# Minibinder design against the chaperone TorD

The target is the cytoplasmic chaperone TorD from Selenomonadaceae, or possibly one domain of it. Nothing here was tested at the bench: all structures and effects on binding are model predictions.

Target sequence: MLSQDIEQRAALYEALSSYYAGNISAGETFIRLANAYLQSELVLPPKEDDVGFDFNRLFVGPQKLLAPPYESSYLSPHRMTMTRQTMSVRQAYRAVGIEIADKGRIPDDHLHYEAAFAACLLRSLSPSPQADGQSDIAAHYAAFLRDHLLCWIFPHLEHVAAHSTTPFCRQVGKAAQLFFTSEKEALS

Starting design: MTFEEFMEKMSEEYKDLIKELDINNPEDIEFLEDFFKFHLRQYGLSESLFDNFDEFKYYFLVIKK

Here is the predicted structure of the unmutated complex.
């Protein structure tokens, strides 16, 4: 049974989701969880005053984003937003009965939502004997990574590595790169 | 930018989305409304224009389709 492994992975996705929603402190949580889960030794840099500026330049704006945190930005021409990729992500959420209450500010394919969805699927993979629903959830998780999250996450993290100006944002990106490499290997 | 200019710009940039959306599919219209609100905000237009969604929908999926 992989229940601890599943819980650790879900917690990693939840911390990543919170970080991408603007909770900078969740980046520290993510690095600590990544080190524990992957048995890595990434340094946890202090959060300096300019971390918020770096985060905003990378992911929020108001200037052109250096590492846009949207699937469509990496899979559509000219970094378009709210495209076929976004519709497909929304359909994946609805296939398991999940709906995002979107205030029109954050598209469905933002990493905040994609990571939260991955966590939700993993936490639904209980070792419970409630049979067919569990195998369907595992298939949805694998398909979501294969068809969505893993299709764009590595190019996104390359932009983070190339453009981050603080050790903190760079190390969160490095931890994420290690985590998704591990997830990609587990999927194959 | 005016609302008319906004509608023209969205229609020119998202021609593939126009082809994919079905005006008779409620889920597609729901997506289009979220698309409309998101991009209105991105261009700094007034949120009072959210009430003009029916005009945008007709322009986007009937006139430009």
């Amino acid at each position: 049974m992989l229940s601890q492994d599943i819980e650790q992975r879900a917690a990693l996705y939840e911390a990543l989701s919170s970080y991408y929603a603007g909770n900078i402190s969740a980046g520290e949580t993510f690095i600590r969880l990544a080190n524990a889960y992957l048995q890595s030794e990434l340094v946890l840099p202090p959060k300096e005053d300019d971390v918020g500026f770096d985060f905003n330049r990378l992911f929020v704006g108001p200037q052109k984003l250096l590492a846009p945190p949207y699937e469509s930005s990496y899979l559509s021409p000219h970094r378009m937003t709210m495209t076929r990729q976004t519709m497909s992500v929304r359909q994946a959420y609805r296939a398991v009965g999940i709906e995002i209450a979107d205030k029109g500010r954050i598209p469905d394919d933002h990493l905040h939502y994609e990571a939260a969805f991955a966590a939700c699927l993993l936490r639904s993979l209980s070792p419970s004997p409630q049979a067919d629903g569990q195998s369907d959830i595992a298939a949805h998780y694998a398909a979501f990574l294969r068809d969505h999250l893993l299709c764009w996450i590595f190019p996104h993290l390359e932009h983070v590595a190339a453009h981050s100006t603080t050790p903190f944002c760079r190390q969160v990106g490095k931890a994420a790169q290690l985590f998704f490499t591990s997830e990609k290997e587990a999927l194959s | 930018m005016t609302f008319e200019e906004f509608m023209e710009k969205m229609s020119e940039e998202y021609k593939d989305l126009i082809k994919e959306l079905d005006i008779n599919n409620p889920e597609d219209i729901e997506f289009l409304e979220d698309f409309f609100k998101f991009h209105l905000r991105q261009y700094g237009l007034s949120e009072s224009l959210f009430d003009n969604f029916d005009e945008f929908k007709y322009y986007f999926l009937v006139i430009k389709k």

The starting design is a 65-residue minibinder that meets TorD mainly through two helices. On its first helix, Tyr14 rests against target Met80 and hydrogen-bonds to the backbone of target Thr81, while Glu20 pairs with target Arg84. Leu21, in the following loop, touches target Met87. The second helix lays Phe31, Phe35 and Phe38 around target Met82, and its Glu30 and Asp34 form salt bridges with target Arg94 and Arg90, respectively. Its His39 and Arg41 hydrogen-bond to the target's backbone.

All substitutions are in the binder. Each trial is built on the best design so far and compared with it.

Trial 1. The substitutions are L21K and R41E. Leu21 lies against target Met87, and Arg41 bonds to the backbone of target Gly104 while resting beside the similarly charged target Arg105. Following these changes, the complex shows severely impaired predicted binding, with no reliable placement of the binder. Glutamate might seem a good match for Arg105, but it cannot donate arginine's hydrogen bond, and lysine brings charge to a hydrophobic contact. Either could be responsible.

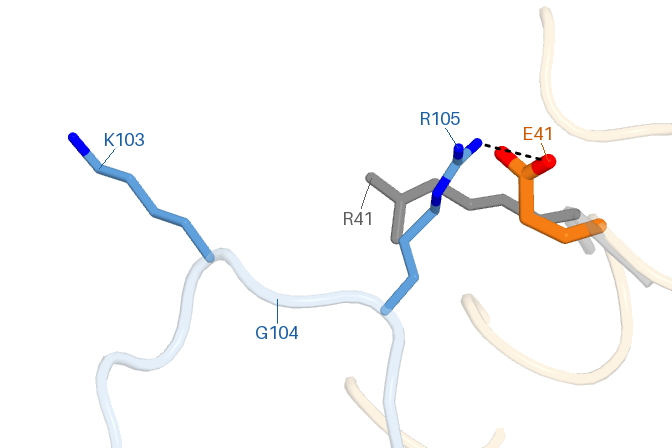
Close-up of R41E by target Lys103, Gly104 and Arg105, with the old side chain gray, the new one orange and target residues blue. In every panel, a dashed line is a polar contact in that particular model; only those that persist from model to model count as bonds in the text.

Trial 2. E20W replaces the salt-bridge partner of target Arg84, and F38Q replaces a ring that sits against target Thr81, Met82 and Pro107. Swapping in the pair is expected to leave a far weaker binder, and the model cannot settle on a pose. A polar glutamine probably covers that largely nonpolar patch poorly, though the lost salt bridge may also count.

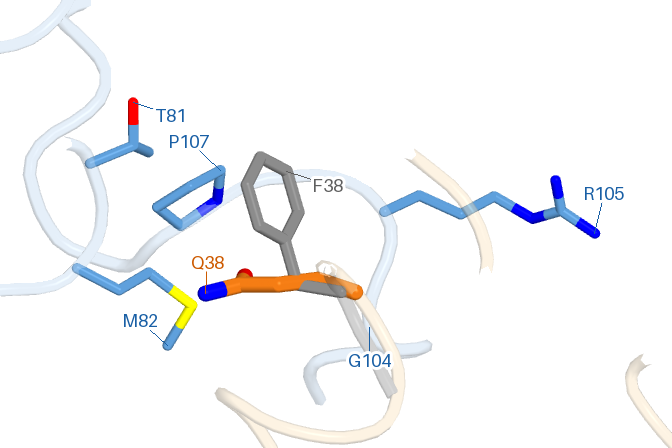
F38Q, laid onto the earlier design's pose, with target Thr81, Met82 and Pro107.

Trial 3. F35M and H39Q alter the second helix, where Phe35 touches target Met82 and His39 bonds to the backbone of target Thr81. The variant shows a predicted gain in affinity, and both substitutions are carried forward. Met35 keeps the contact with Met82, while Gln39 only grazes Thr81. The contacts do not explain the gain, although a flexible methionine may fit more easily between the neighboring rings.

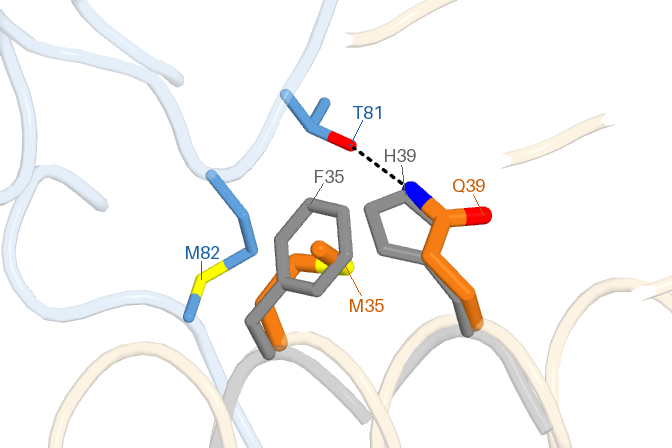
F35M and H39Q with target Thr81 and Met82.

Trial 4. The substitutions are F31M and D34E. Phe31 nestles among target Met82, Thr86 and Met87, while Asp34 pairs with target Arg90 and now also lies against target Lys103 and Gly104. Following the changes, modelled binding is greatly impaired and the pose is uncertain. Both are chemically mild, so shape may matter here: methionine lacks the flat ring, and glutamate holds its charge one carbon farther out.

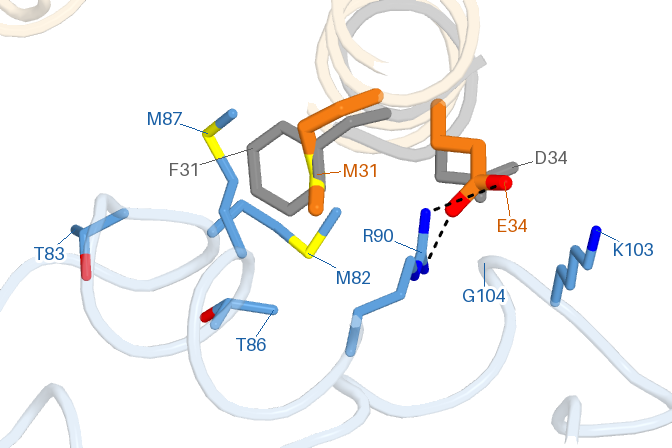
F31M and D34E with target Met82, Thr86, Met87 and Arg90.

Trial 5. E20K reverses the charge facing target Arg84, and F31Y adds a hydroxyl to the ring among target Met82, Thr86 and Met87. Swapping these in is predicted to weaken the binder greatly, and no dependable complex emerges. The hydroxyl may lack room or a partner between the methionines, but the charge reversal cannot be ruled out.

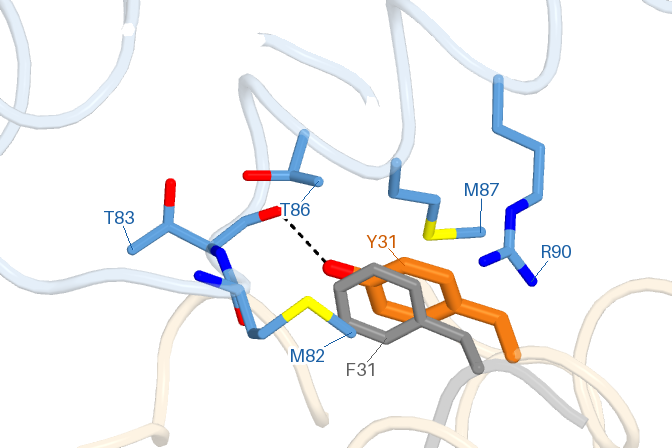
F31Y with target Met82, Thr86 and Met87.

Trial 6. D34S replaces the acid paired with target Arg90, and R41Y replaces the arginine bonded to the backbone of target Gly104. The variant shows a large computed loss in affinity, with its position on TorD unresolved. Serine cannot form a salt bridge and tyrosine is unlikely to reproduce arginine's geometry, so two polar anchors may go at once.

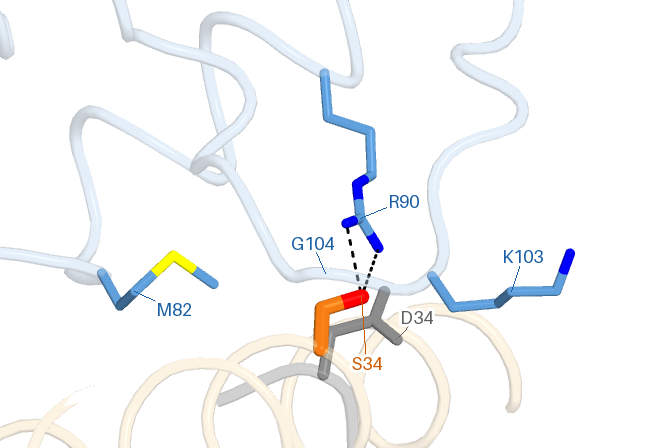
D34S with target Arg90, Lys103 and Gly104.

Trial 7. D28G removes a side chain that only brushes target Met87, and D34E lengthens the partner of target Arg90. Following these substitutions, predicted binding is badly impaired, and the model finds no convincing pose. A second setback with Glu34 suggests that the right charge is not enough, although glycine could also destabilize the second helix.

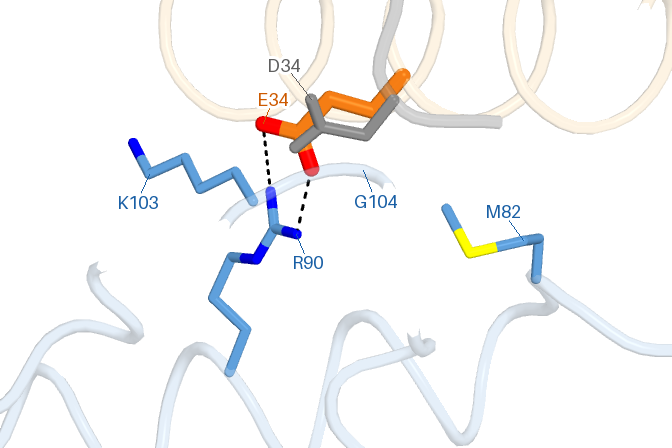
D34E with target Arg90, Lys103 and Gly104.

Trial 8. F38Y modifies the ring against target Thr81, Met82 and Pro107, and Q39N shortens a side chain in light contact with Thr81. Swapping in both is expected to leave a roughly equal binder, so the best design so far stands. Tyr38 keeps the ring's contacts and adds a hydrogen bond to Thr81, while Asn39 has no lasting contact with TorD. The two effects may offset each other, or both may be small.

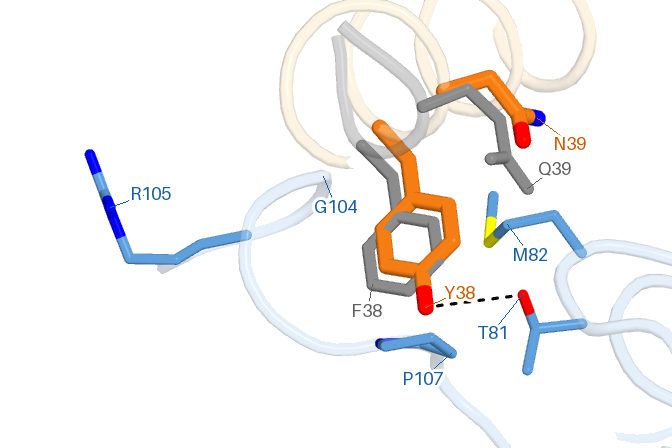
F38Y and Q39N with target Thr81, Met82 and Pro107.

Trial 9. F31M and F38H replace the phenylalanines flanking target Met82, which also reach target Met87 and Pro107, respectively. The variant shows a steep predicted loss in affinity and cannot be placed with confidence. Histidine is smaller and more polar than phenylalanine, and methionine has no ring, so hydrophobic cover is probably reduced on both sides.

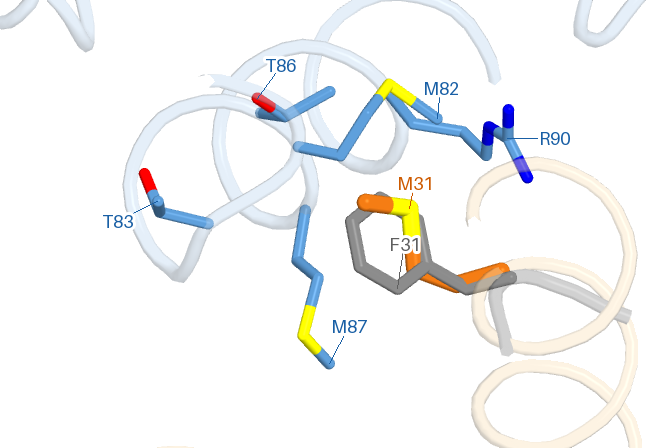
F31M with target Met82, Thr86 and Met87.

Trial 10. E20M removes the charge paired with target Arg84, and F31S removes the ring among target Met82, Thr86 and Met87. Following the pair, computed binding is severely impaired, with no trustworthy pose. Serine would leave most of the ring's space empty, a plausible cause that cannot be separated from the change at position 20.

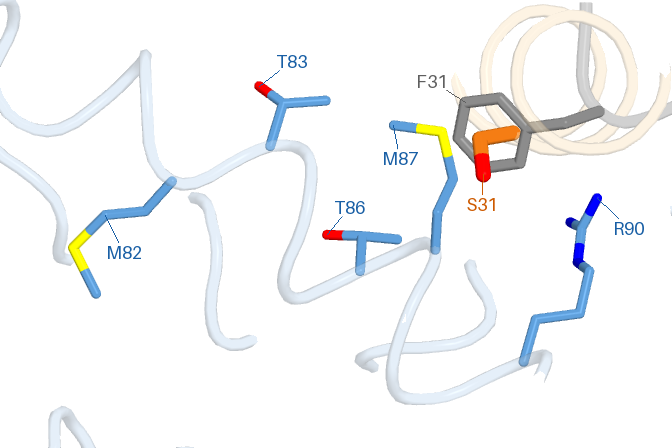
F31S with target Met82, Thr86 and Met87.

Trial 11. M35F restores the original ring beside target Met82, and L40V shortens a residue with no regular target contact. Swapping these in is predicted to leave a weaker binder. Phe35 still touches Met82, and Val40 stays clear of TorD. New contacts even appear, from binder Leu17 to target Met87, binder Glu27 to target Arg94 and binder Phe31 to target Arg90, so contacts do not explain the decline. It fits a preference for methionine at 35, but valine is also a poorer helix former than leucine.

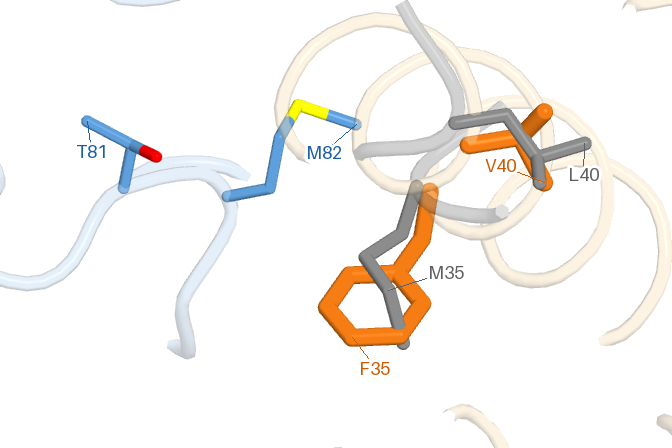
M35F and L40V with target Thr81 and Met82.

Trial 12. E27K reverses a charge that just reaches target Arg94, and F38W enlarges the ring against target Thr81, Met82 and Pro107. The variant shows a modelled gain in affinity, and both substitutions are kept. Lys27 remains marginal. Trp38 holds on to Met82 and Pro107, extends to target Tyr70, Arg105 and Ile106, and hydrogen-bonds to Thr81. The broad indole, with its hydrogen-bond donor, is the likelier source of the gain, though it is not tested alone.

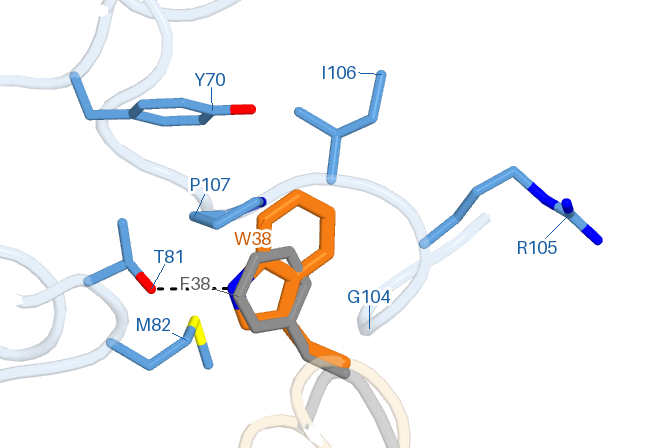
F38W with target Tyr70, Thr81, Met82, Arg105, Ile106 and Pro107.

Trial 13. The substitutions are Y14L and F31L. Tyr14 lies against target Met80 and bonds to the backbone of target Thr81, and Phe31 sits among target Met82, Thr86 and Met87. Following the changes, predicted binding is greatly impaired and no clear pose remains. Leucine is hydrophobic, but it offers neither tyrosine's hydroxyl nor a flat face for the methionines, and either lack could matter.

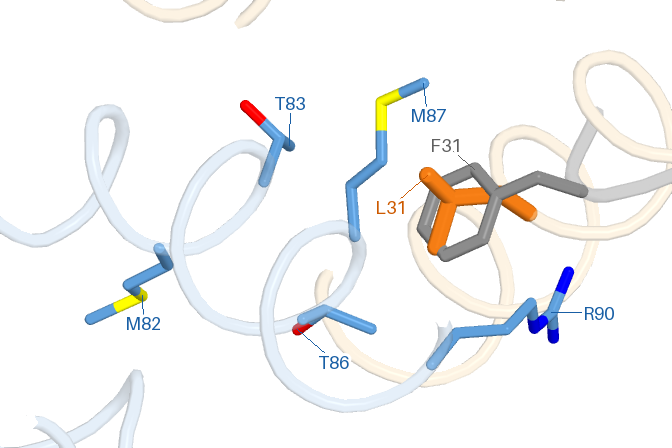
F31L with target Met82, Thr86 and Met87.

Trial 14. Y14I replaces the tyrosine at target Met80 and Thr81, and D34Y replaces the acid at target Arg90. Swapping them in is expected to leave a much weaker binder, whose placement is unreliable. Isoleucine cannot make the hydrogen bond and tyrosine cannot make the salt bridge, so both helices probably lose a polar attachment.

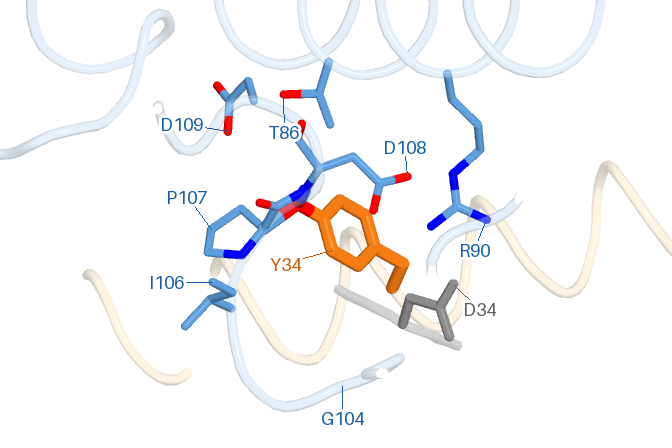
D34Y with target Thr86, Arg90, Gly104 and Pro107.

Trial 15. E13H changes a residue that skims target Met80, and D34W changes the one lying by target Arg90, Lys103 and Gly104. The variant shows a large predicted loss in affinity, without a credible pose. Since position 13 is peripheral, suspicion falls mainly on the bulky, uncharged tryptophan in a spot that seems to suit a short acid.

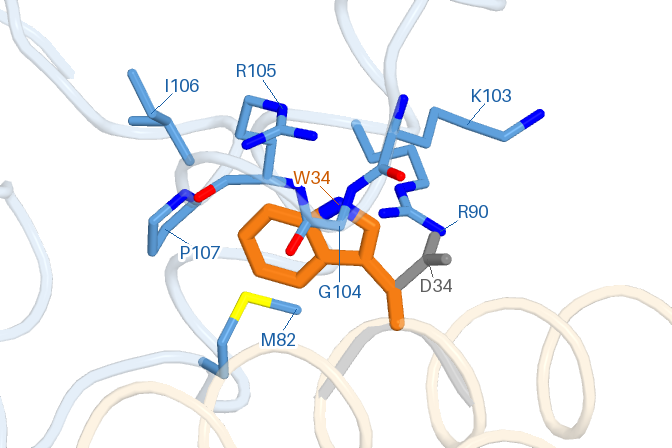
D34W, laid onto the earlier design's pose, with target Arg90, Lys103 and Gly104.

Trial 16. K19S changes a residue with no persistent target contact, and E20R replaces the salt-bridge partner of target Arg84. Following these substitutions, the complex shows improved predicted binding, and both are carried forward. Ser19 stays off the target, and Arg20 lies against Arg84 despite their shared charge. Binder Asp16 takes over the salt bridge, binder Trp38 settles against target Thr81, and binder Gln39 bonds to that threonine's backbone. Arginines can stack when an acid is nearby, which may help, though Ser19 could contribute too. The earlier setbacks involving position 20 may therefore owe more to the accompanying changes at 31 or 38.

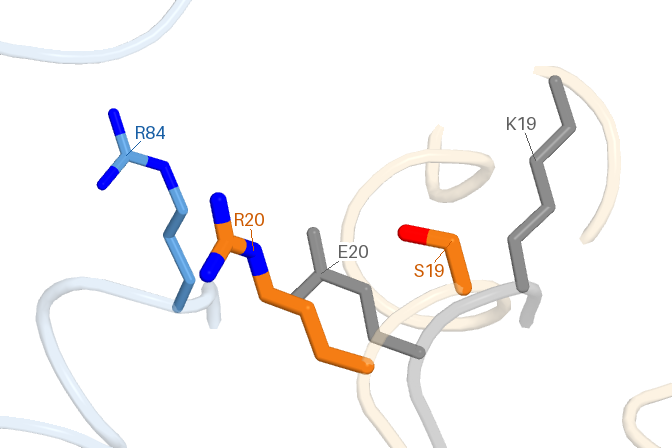
E20R and K19S with target Arg84.

Trial 17. D28W enlarges a residue at the fringe of target Met87, and R41D replaces the arginine bonded to the backbone of target Gly104. Swapping in the pair is predicted to leave a far weaker binder, with no well-defined pose. Like glutamate and tyrosine before it, Asp41 probably cannot maintain the backbone bond, although Trp28 might also crowd the interface.

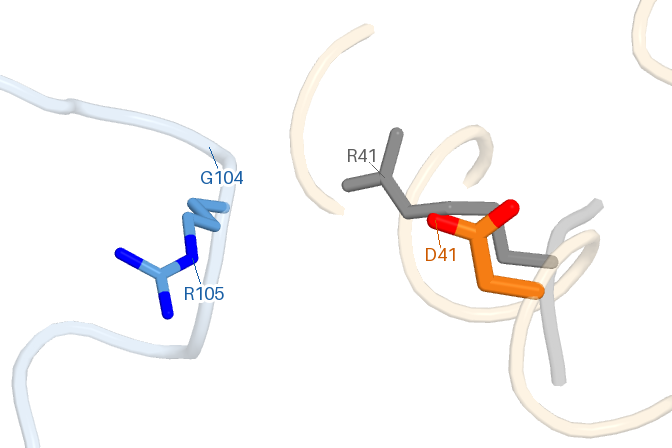
R41D, laid onto the earlier design's pose, with target Gly104 and Arg105.

The best design overall comes from trial 16 and carries K19S, E20R, E27K, F35M, F38W and H39Q. It is predicted to bind far better than the starting design, and the model is confident of its interface.

Final design: MTFEEFMEKMSEEYKDLISRLDINNPKDIEFLEDMFKWQLRQYGLSESLFDNFDEFKYYFLVIKK

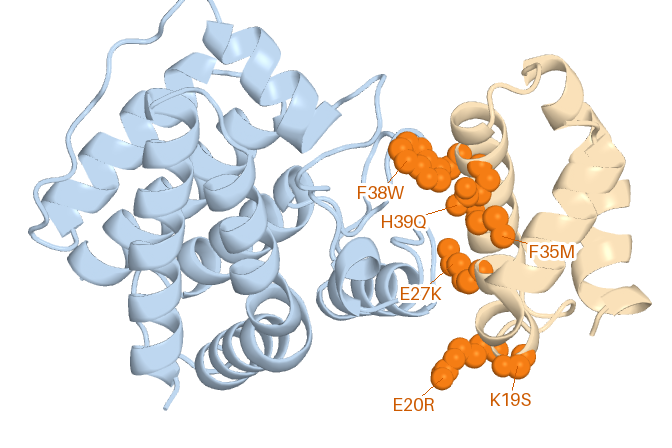
The whole final complex, with the target pale blue, the binder pale orange and side chains that differ from the start as orange spheres.

The predictions favor a hydrophobic center around target Met82, edged by polar anchors. Because substitutions always come in pairs, the preference at any single position is an inference. The center is best served by phenylalanine at binder position 31, methionine at 35 and a large aromatic at 38, preferably tryptophan, which spans target Tyr70, Thr81 and the Arg105–Pro107 loop. Binder Leu21 extends the nonpolar surface to target Met87.

Around the center, the favored binder offers acids to the target's basic residues: Asp34 to Arg90, Glu30 to Arg94 and Lys103, and Asp16 to Arg84. It also hydrogen-bonds to the target's backbone, through Tyr14 and Gln39 at Thr81 and through Arg41 at Gly104. Positive charge is tolerated at binder positions 20 and 27, even beside target arginines.

The predictions argue against replacing binder Phe31 or Asp34, even with close relatives, and against aliphatic residues at 14 or smaller polar ones at 38. They also argue against trading binder Arg41 for an acid simply because target Arg105 is nearby.